The target is a GIY-YIG domain-containing protein from Rhizobium.

Target sequence: MNEKFAEIIARLPERFEELMRMTPVINGIARPDMRGSGVYLFSEQKLDKEEPLYVGRTDRLEKRYLEHTGKSSDQSKASFAFKLARIETGKLRASYRRGGETRAALMTDPDFMAAFRRCLERVSTMNFRYVSEPDPTTQCLLEVYCSVALQSQHNTWKNH

Starting binder sequence: SEEEREARRERLRKFAEEFIKQIRKRFEKRVKKYPESEQEARREEFEEWIKILREYFEERVKKI

A model of the two together, with the target as the first chain:
């Protein structure tokens, strides 16, 4: 058990490099090799710099990509777009007790719906990278590794 | 140069600290979903994993 865990840890840097070297996918068009479980990254090209924005893992890479980028996706499927819309509109804290500010209530607000649709389009134009990984333990460790590595590259002096 | 190597050592130490912190944060959220009777055994196993992680990073720092 400890030997397998140590092997997983030792390979994380190589798996991160694999993620970063792949040619990104854009515009919601899945590729044939988006199969099975894995770790993924959304990043956005800004002027001369690419900004990482969201790292996740999934049991179904193709399905998850189409969920995040689908024009008909709801707030549960397009969870990254929903998060961006909350930031854009200032609805950063979900109110569980006030009504009107639940996820469902936000989706009835015309201004929030407009923001959500803009964020769906925004996410579909981002760079999407992924690595296939069937082992759940490796997925979790790699997701965290990638998050920390990318945060360090973009927030080196303030990440603690 | 020795200055560059020490800077690399410090970056790796900070990476390791943040990585372990995030792994622990996720563990604490997950362990609360188990019956309380199982939580202590899972914490003991988790602390063994953290020990392995610390040893791994310490060895990486030494090789710089």
């Amino acid at each position: 058990m400890n030997e397998k865990f140590a092997e997983i840890i030792a390979r994380l840097p190589e798996r991160f490099e694999e993620l970063m070297r792949m040619t990104p996918v854009i515009n919601g068009i899945a590729r044939p090799d988006m199969r099975g479980s894995g770790v993924y990254l959304f990043s956005e090209q800004k002027l001369d710099k690419e900004e990482p924005l969201y790292v996740g893992r999934t049991d179904r890479l193709e399905k998850r990509y189409l969920e995040h980028t689908g024009k008909s996706s709801d707030q549960s499927k397009a969870s990254f777009a929903f998060k961006l819309a909350r930031i854009e509109t200032g609805k950063l804290r979900a109110s569980y007790r006030r009504g009107g500010e639940t996820r469902a209530a936000l989706m009835t607000d015309p201004d929030f719906m407009a923001a959500f649709r803009r964020c769906l389009e925004r996410v579909s134009t981002m760079n999407f990278r992924y690595v296939s990984e069937p082992d759940p333990t490796t997925q979790c460790l790699l997701e965290v590794y990638c998050s920390v590595a990318l945060q360090s590259q973009h927030n080196t002096w303030k990440n603690h | 140069s020795e200055e560059e190597r020490e800077a690399r050592r410090e970056r790796l130490r900070k990476f390791a600290e943040e990585f372990i912190k995030q792994i622990r944060k996720r563990f604490e959220k997950r362990v609360k979903k188990y019956p309380e009777s199982e939580q202590e055994a899972r914490r003991e196993e988790f602390e063994e994993w953290i020990k392995i992680l610390r040893e791994y990073f310490e060895e990486r720092v030494k090789k710089i």

All structures and binding outcomes here come from computation, not from measurement.

## Step 1: F19V/L53M

In the starting binder, F19 on helix 1 rests against target V144 and Y145, and L53 on helix 2 meets target F5 and I9. What does F19V/L53M do?

The predicted effect is negative, so the starting design remains the current lead. No reliable binding pose emerges. Valine may leave a gap where the ring was, but either substitution could be responsible.

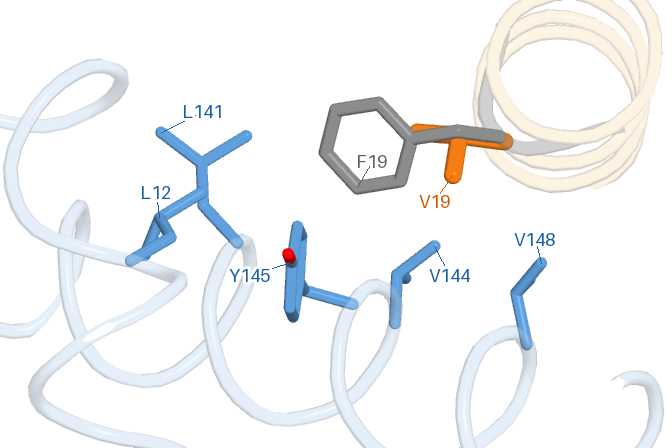
F19V is shown near target V144 and Y145, with the old side chain gray, the new one orange and target residues blue. Throughout, dashed lines are the polar contacts of just the one model drawn; the text counts only contacts that most of the models share.

## Step 2: R26I

Binder R26, on helix 1, forms a salt bridge with target E143 and leans on V144. How does R26I compare?

It scores below the current lead and is dropped. Its placement is uncertain, but isoleucine cannot pair with a carboxylate, so losing the salt bridge is the likely cost.

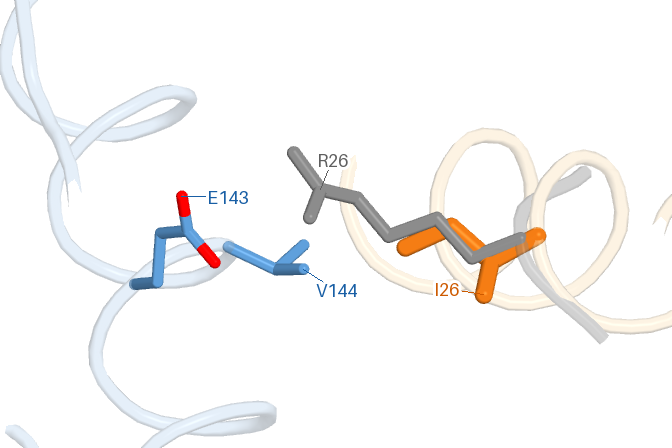
R26I is shown beside target E143 and V144.

## Step 3: Y56L

On binder helix 2, Y56 covers target I9 and A10. What follows from Y56L?

The score is essentially unchanged, and the current lead stays. Leucine may supply some of the same nonpolar surface, though without a dependable pose this is weak evidence that the ring is dispensable.

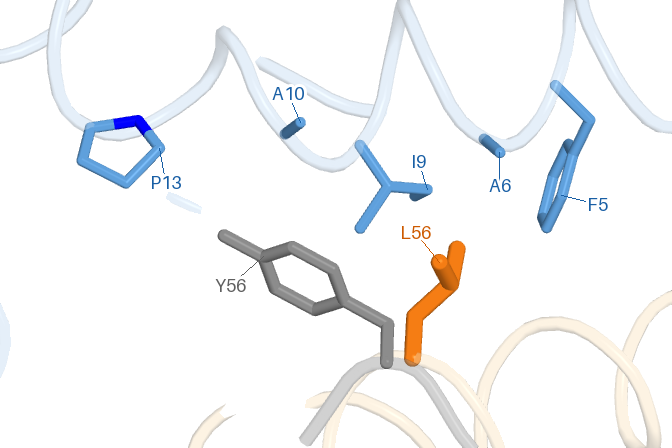
Y56L is shown with target A6, I9, A10 and P13.

## Step 4: I23R

Binder I23, on helix 1, touches target L141 and V144. How does I23R fare?

It is inferior by the score and is set aside. The model cannot place this binder with confidence. A long, charged side chain probably suits these two hydrophobic neighbors poorly.

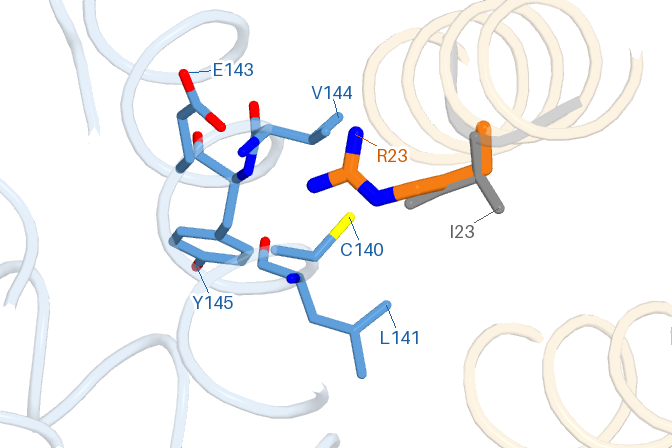
I23R, laid onto the earlier design's pose, is shown near target L141 and V144.

## Step 5: L53I

Binder L53 sits against target F5 and I9. What happens with its isomer, in L53I?

This variant is predicted to bind far better and becomes the current lead. I53 touches the same residues, so the contacts alone do not explain the gain. Isoleucine branches closer to the backbone, which may fit this hydrophobic spot more snugly.

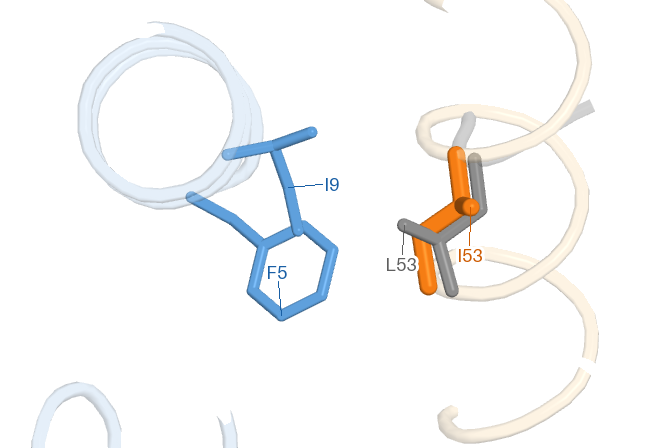
L53I is shown against target F5 and I9.

## Step 6: F15G/I23A

On binder helix 1, F15 lies against target Y145, V148 and A149, while I23 meets L141 and V144. What is the effect of F15G/I23A?

The pair scores far below the current lead and is discarded. No trustworthy pose is found. Both substitutions remove hydrophobic surface, and glycine can also loosen a helix, so the loss may have several sources.

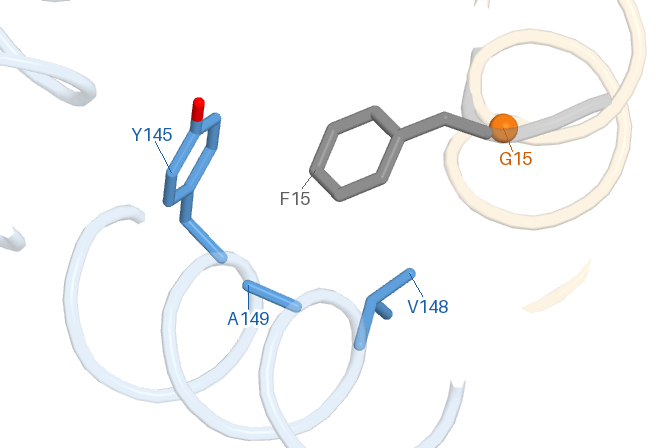
F15G, overlaid on the earlier design's pose, is shown with target Y145, V148 and A149.

## Step 7: E40K/I53V

On binder helix 2, E40 has no lasting contact with the target, and I53 touches target F5 and I9. How does E40K/I53V compare?

It is superior by the score, and both substitutions carry forward. V53 keeps the contacts with F5 and I9, while K40 stays clear of the target. Valine retains isoleucine's branching near the backbone, which seems to suit the site, but the gain cannot be assigned to either substitution.

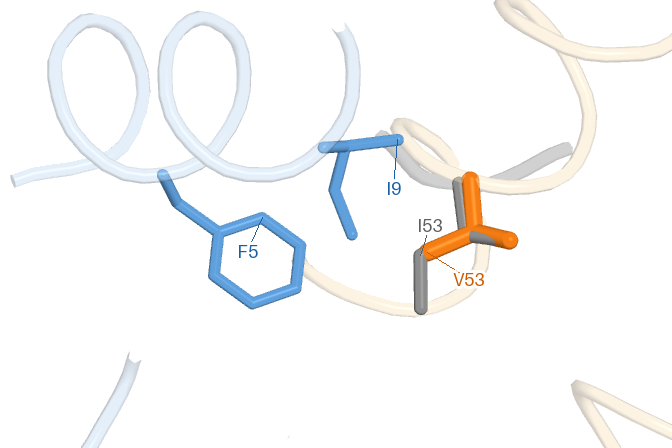
I53V is shown next to target F5 and I9.

## Step 8: I23M/V53M

Binder I23 now touches target V144, and binder V53 meets target F5 and I9. What does I23M/V53M bring?

The predicted effect is strongly negative, leaving the current lead in place. The pose is unresolved. Flexible methionines may fit less well than compact, branched side chains, although M53, here as in step 1, is not tested alone.

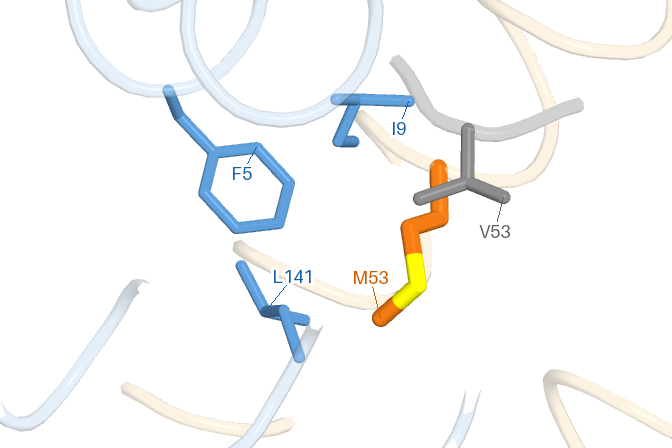
V53M is shown with target F5, I9 and L141.

## Step 9: Y56M

Binder Y56 still lies over target I9 and A10. How does Y56M fare?

It is predicted to bind far worse and is not kept. Yet M56 touches target A6, I9 and A10, and hydrogen bonds appear from binder W49 to target N2 and from binder R60 to the backbone of target A10. These contacts do not explain the drop. Methionine may fit less firmly than tyrosine, while leucine's neutral result came in an earlier lead.

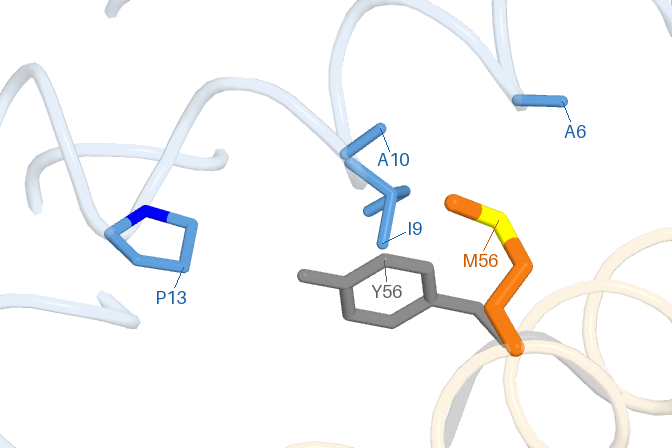
Y56M is shown beside target A6, I9, A10 and P13.

## Step 10: F19L/Q22L

Binder F19 now reaches target I9, L12, V144 and Y145, and its helix 1 neighbor Q22 touches V144. What comes of F19L/Q22L?

The variant is markedly inferior by the score and is dropped. It has no dependable pose. Leucine may be too small to span the target helices as F19 does, though Q22L could also contribute.

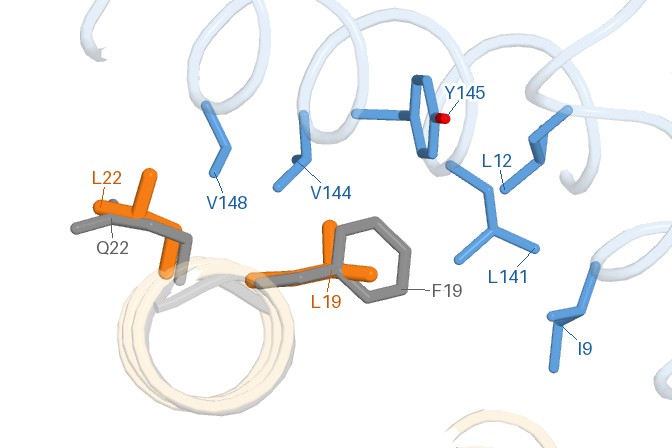
F19L and Q22L are shown with target I9, L12, V144 and Y145.

## Step 11: R26K/R60E

Binder R26 pairs with target E143 and touches V144, while R60, on helix 2, only grazes target P13 and Y145. What does R26K/R60E do?

It scores above the current lead and replaces it. K26 keeps the salt bridge and the V144 contact and adds target C140, while E60 makes no persistent contact. Lysine's charged tip and nonpolar stem plausibly suit this mixed patch, but R60E may share the credit.

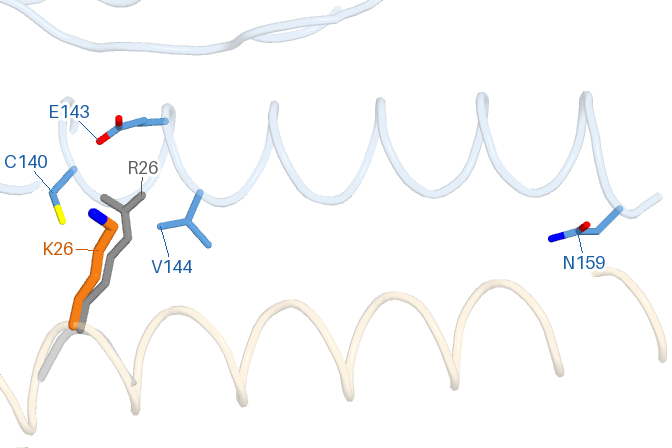
R26K is shown with target C140, E143 and V144.

## Step 12: F15K

The ring of binder F15 rests on target Y145, V148 and A149. How does F15K compare?

Predicted binding is much worse, and F15 stays. The model settles on no clear pose. Lysine probably cannot replace the ring's flat surface, and it brings a charge to a largely nonpolar patch.

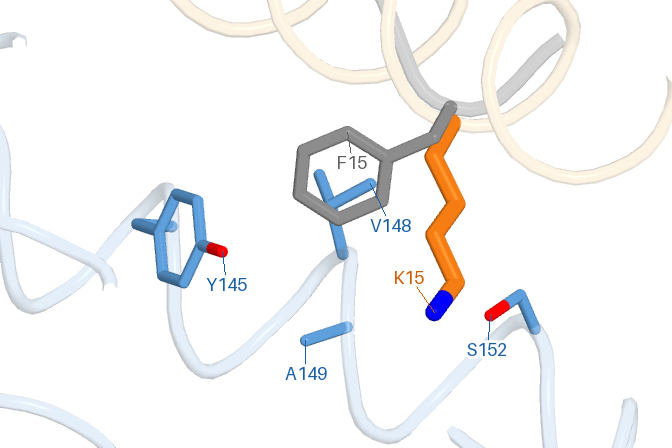
F15K is shown near target Y145, V148 and A149.

## Step 13: F15V

What happens when binder F15, against target Y145, V148 and A149, undergoes the substitution F15V?

The result falls far below the current lead by the score and is discarded. Its placement is unreliable. Valine is nonpolar but short, suggesting that this position needs size and shape as well as hydrophobicity.

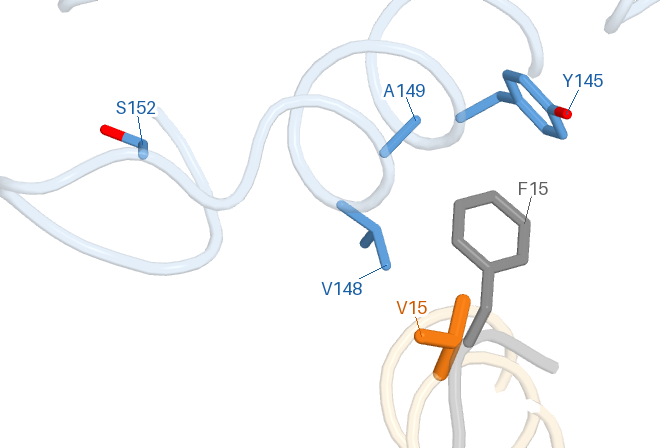
F15V is shown beside target Y145, V148 and A149.

## Step 14: W49V

Binder W49, on helix 2, lies against target F5. What is the effect of W49V?

The predicted effect is large and negative, so W49 is retained. V49 still touches F5, but binder V53 loses its contact with that residue. The bulky indole may help seat helix 2 so that its neighbors also reach the target.

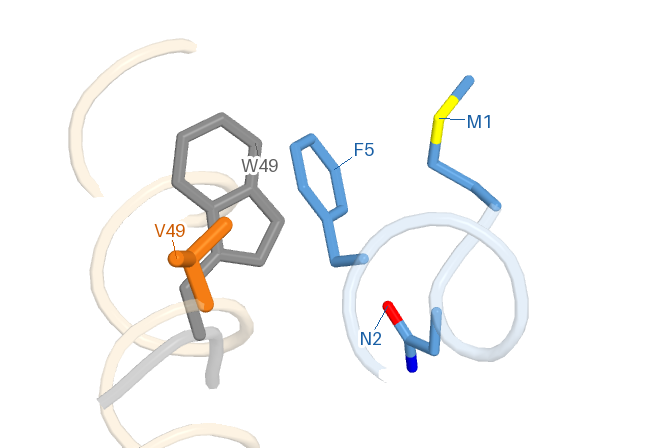
W49V is shown with target M1, N2 and F5.

## Step 15: F15Y/I23V

Binder F15 contacts target Y145, V148 and A149, and binder I23 contacts target V144. How does F15Y/I23V fare?

It scores well below the current lead, which stands. No convincing pose is obtained. One substitution adds a hydroxyl and the other removes a methyl group, and this step cannot separate their effects.

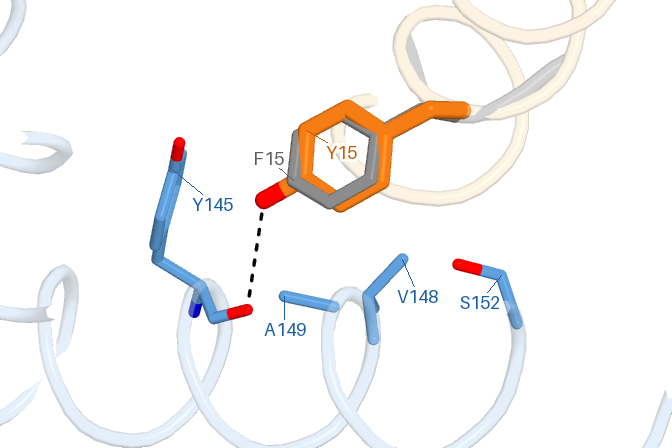
F15Y is shown near target Y145, V148 and A149.

## Step 16: F19I/W49I

Binder F19 spans target I9, L12, V144 and Y145, and binder W49 meets target F5. What follows from F19I/W49I?

The pair is predicted to bind far worse and is rejected. I19 touches target V144, Y145 and V148 but loses I9 and L12. I49 meets target F5 and L141, while binder V53 again loses F5.

Elsewhere, binder I23 gains target L141, binder F27 gains target C140, and binder R30 hydrogen-bonds to target T137. The binder seems to shift toward the target's later helix, and the new contacts apparently do not make up for the missing rings.

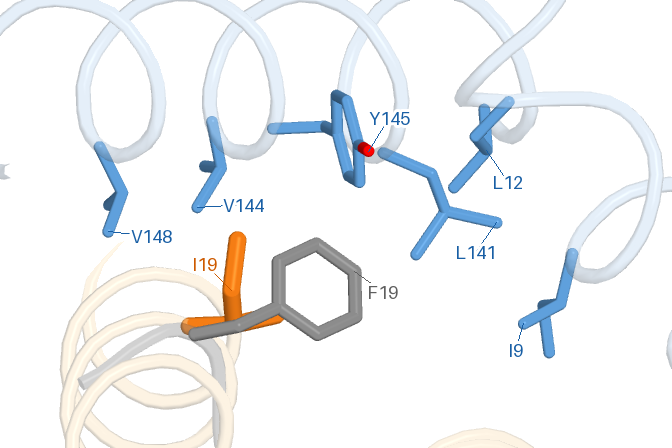
F19I is shown with target I9, L12, V144, Y145 and V148.

## Step 17: F15Y

With binder F15 lying on target Y145, V148 and A149, what does F15Y do alone?

It is far inferior by the score and is not adopted. The pose is again uncertain. This substitution could account for step 15 by itself, perhaps because the hydroxyl crowds the site or is buried without a partner.

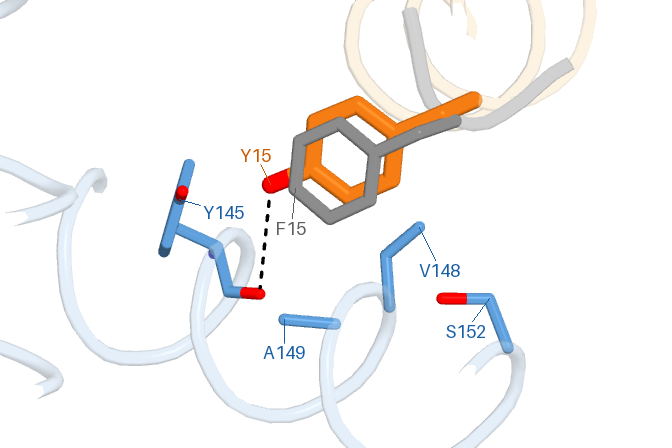
F15Y is shown with target Y145, V148, A149 and S152.

## Step 18: E48L

Binder E48, on helix 2, has no consistent contact with the target. How does E48L compare?

It scores below the current lead, so E48 stays. L48 does not engage the target either, leaving the decline unexplained by contacts. An exposed glutamate may simply suit the binder's surface better than leucine.

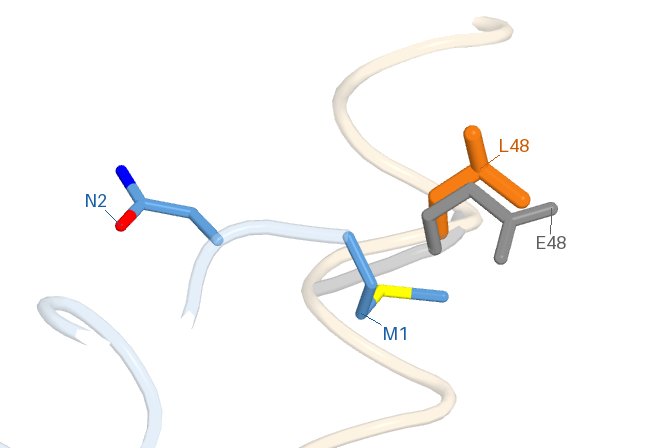
E48L is shown with target M1 and N2.

## Step 19: F15Y/E45G

Binder F15 rests against target Y145, V148 and A149, while E45, on helix 2, just brushes target M1. What comes of F15Y/E45G?

The predicted effect is strongly negative, and the current lead is kept. No reliable pose emerges. F15Y already causes a large loss alone, so little can be concluded about E45G.

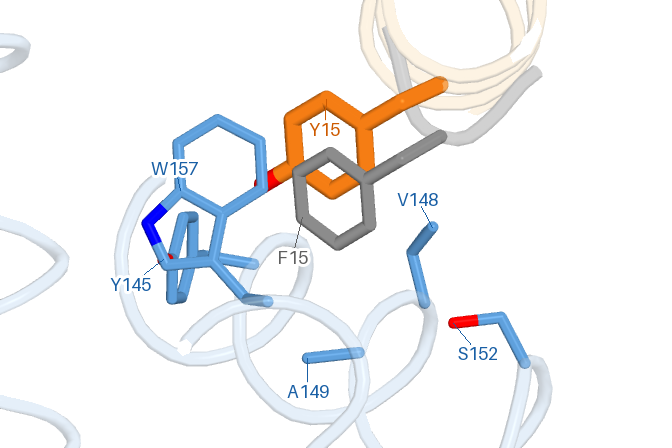
F15Y is shown near target Y145, V148, A149 and W157.

## What this target wants

The best design is the lead from step 11, which differs from the start by R26K/E40K/L53V/R60E. It is predicted to bind far better than the starting binder, with a confidently modelled interface.

Final binder sequence: SEEEREARRERLRKFAEEFIKQIRKKFEKRVKKYPESEQKARREEFEEWIKIVREYFEEEVKKI

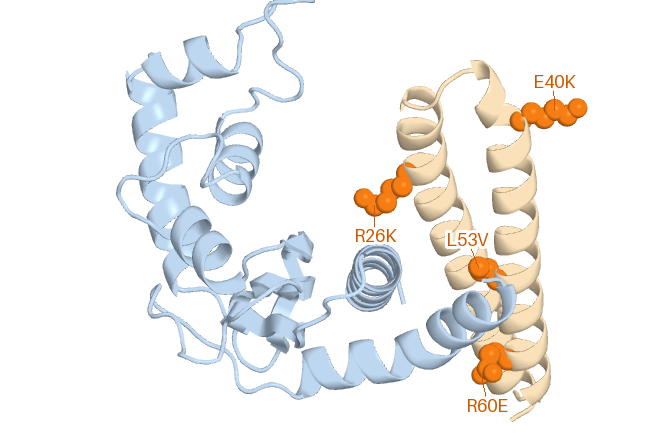
The whole final complex shows the target in pale blue and the binder in pale orange, with side chains that differ from the start as orange spheres.

On binder helix 1, the predictions favor phenylalanine at position 15, against target Y145, V148 and A149, and at position 19, bridging target I9 and L12 to V144 and Y145. The evidence is firmest at 15, since 19 changes only alongside other positions. Binder I23 and Q22 meet target V144, and binder E18 rests on target V148. Position 26 appears to need a positive charge for target E143.

On helix 2, they favor bulky W49 against target F5, a compact isoleucine or valine at 53 against target F5 and I9, and Y56 over target I9 and A10. Binder I52 also contacts target N2, F5 and A6, but is untested.

The predictions argue against shrinking F15, F19 or W49, placing a charge at 15 or 23, adding a hydroxyl at 15, or making 26 or 48 hydrophobic. Methionine is disfavored at 56 and, less certainly, at 23 and 53. Throughout, well-fitted hydrophobic side chains appear to matter more than additional contacts.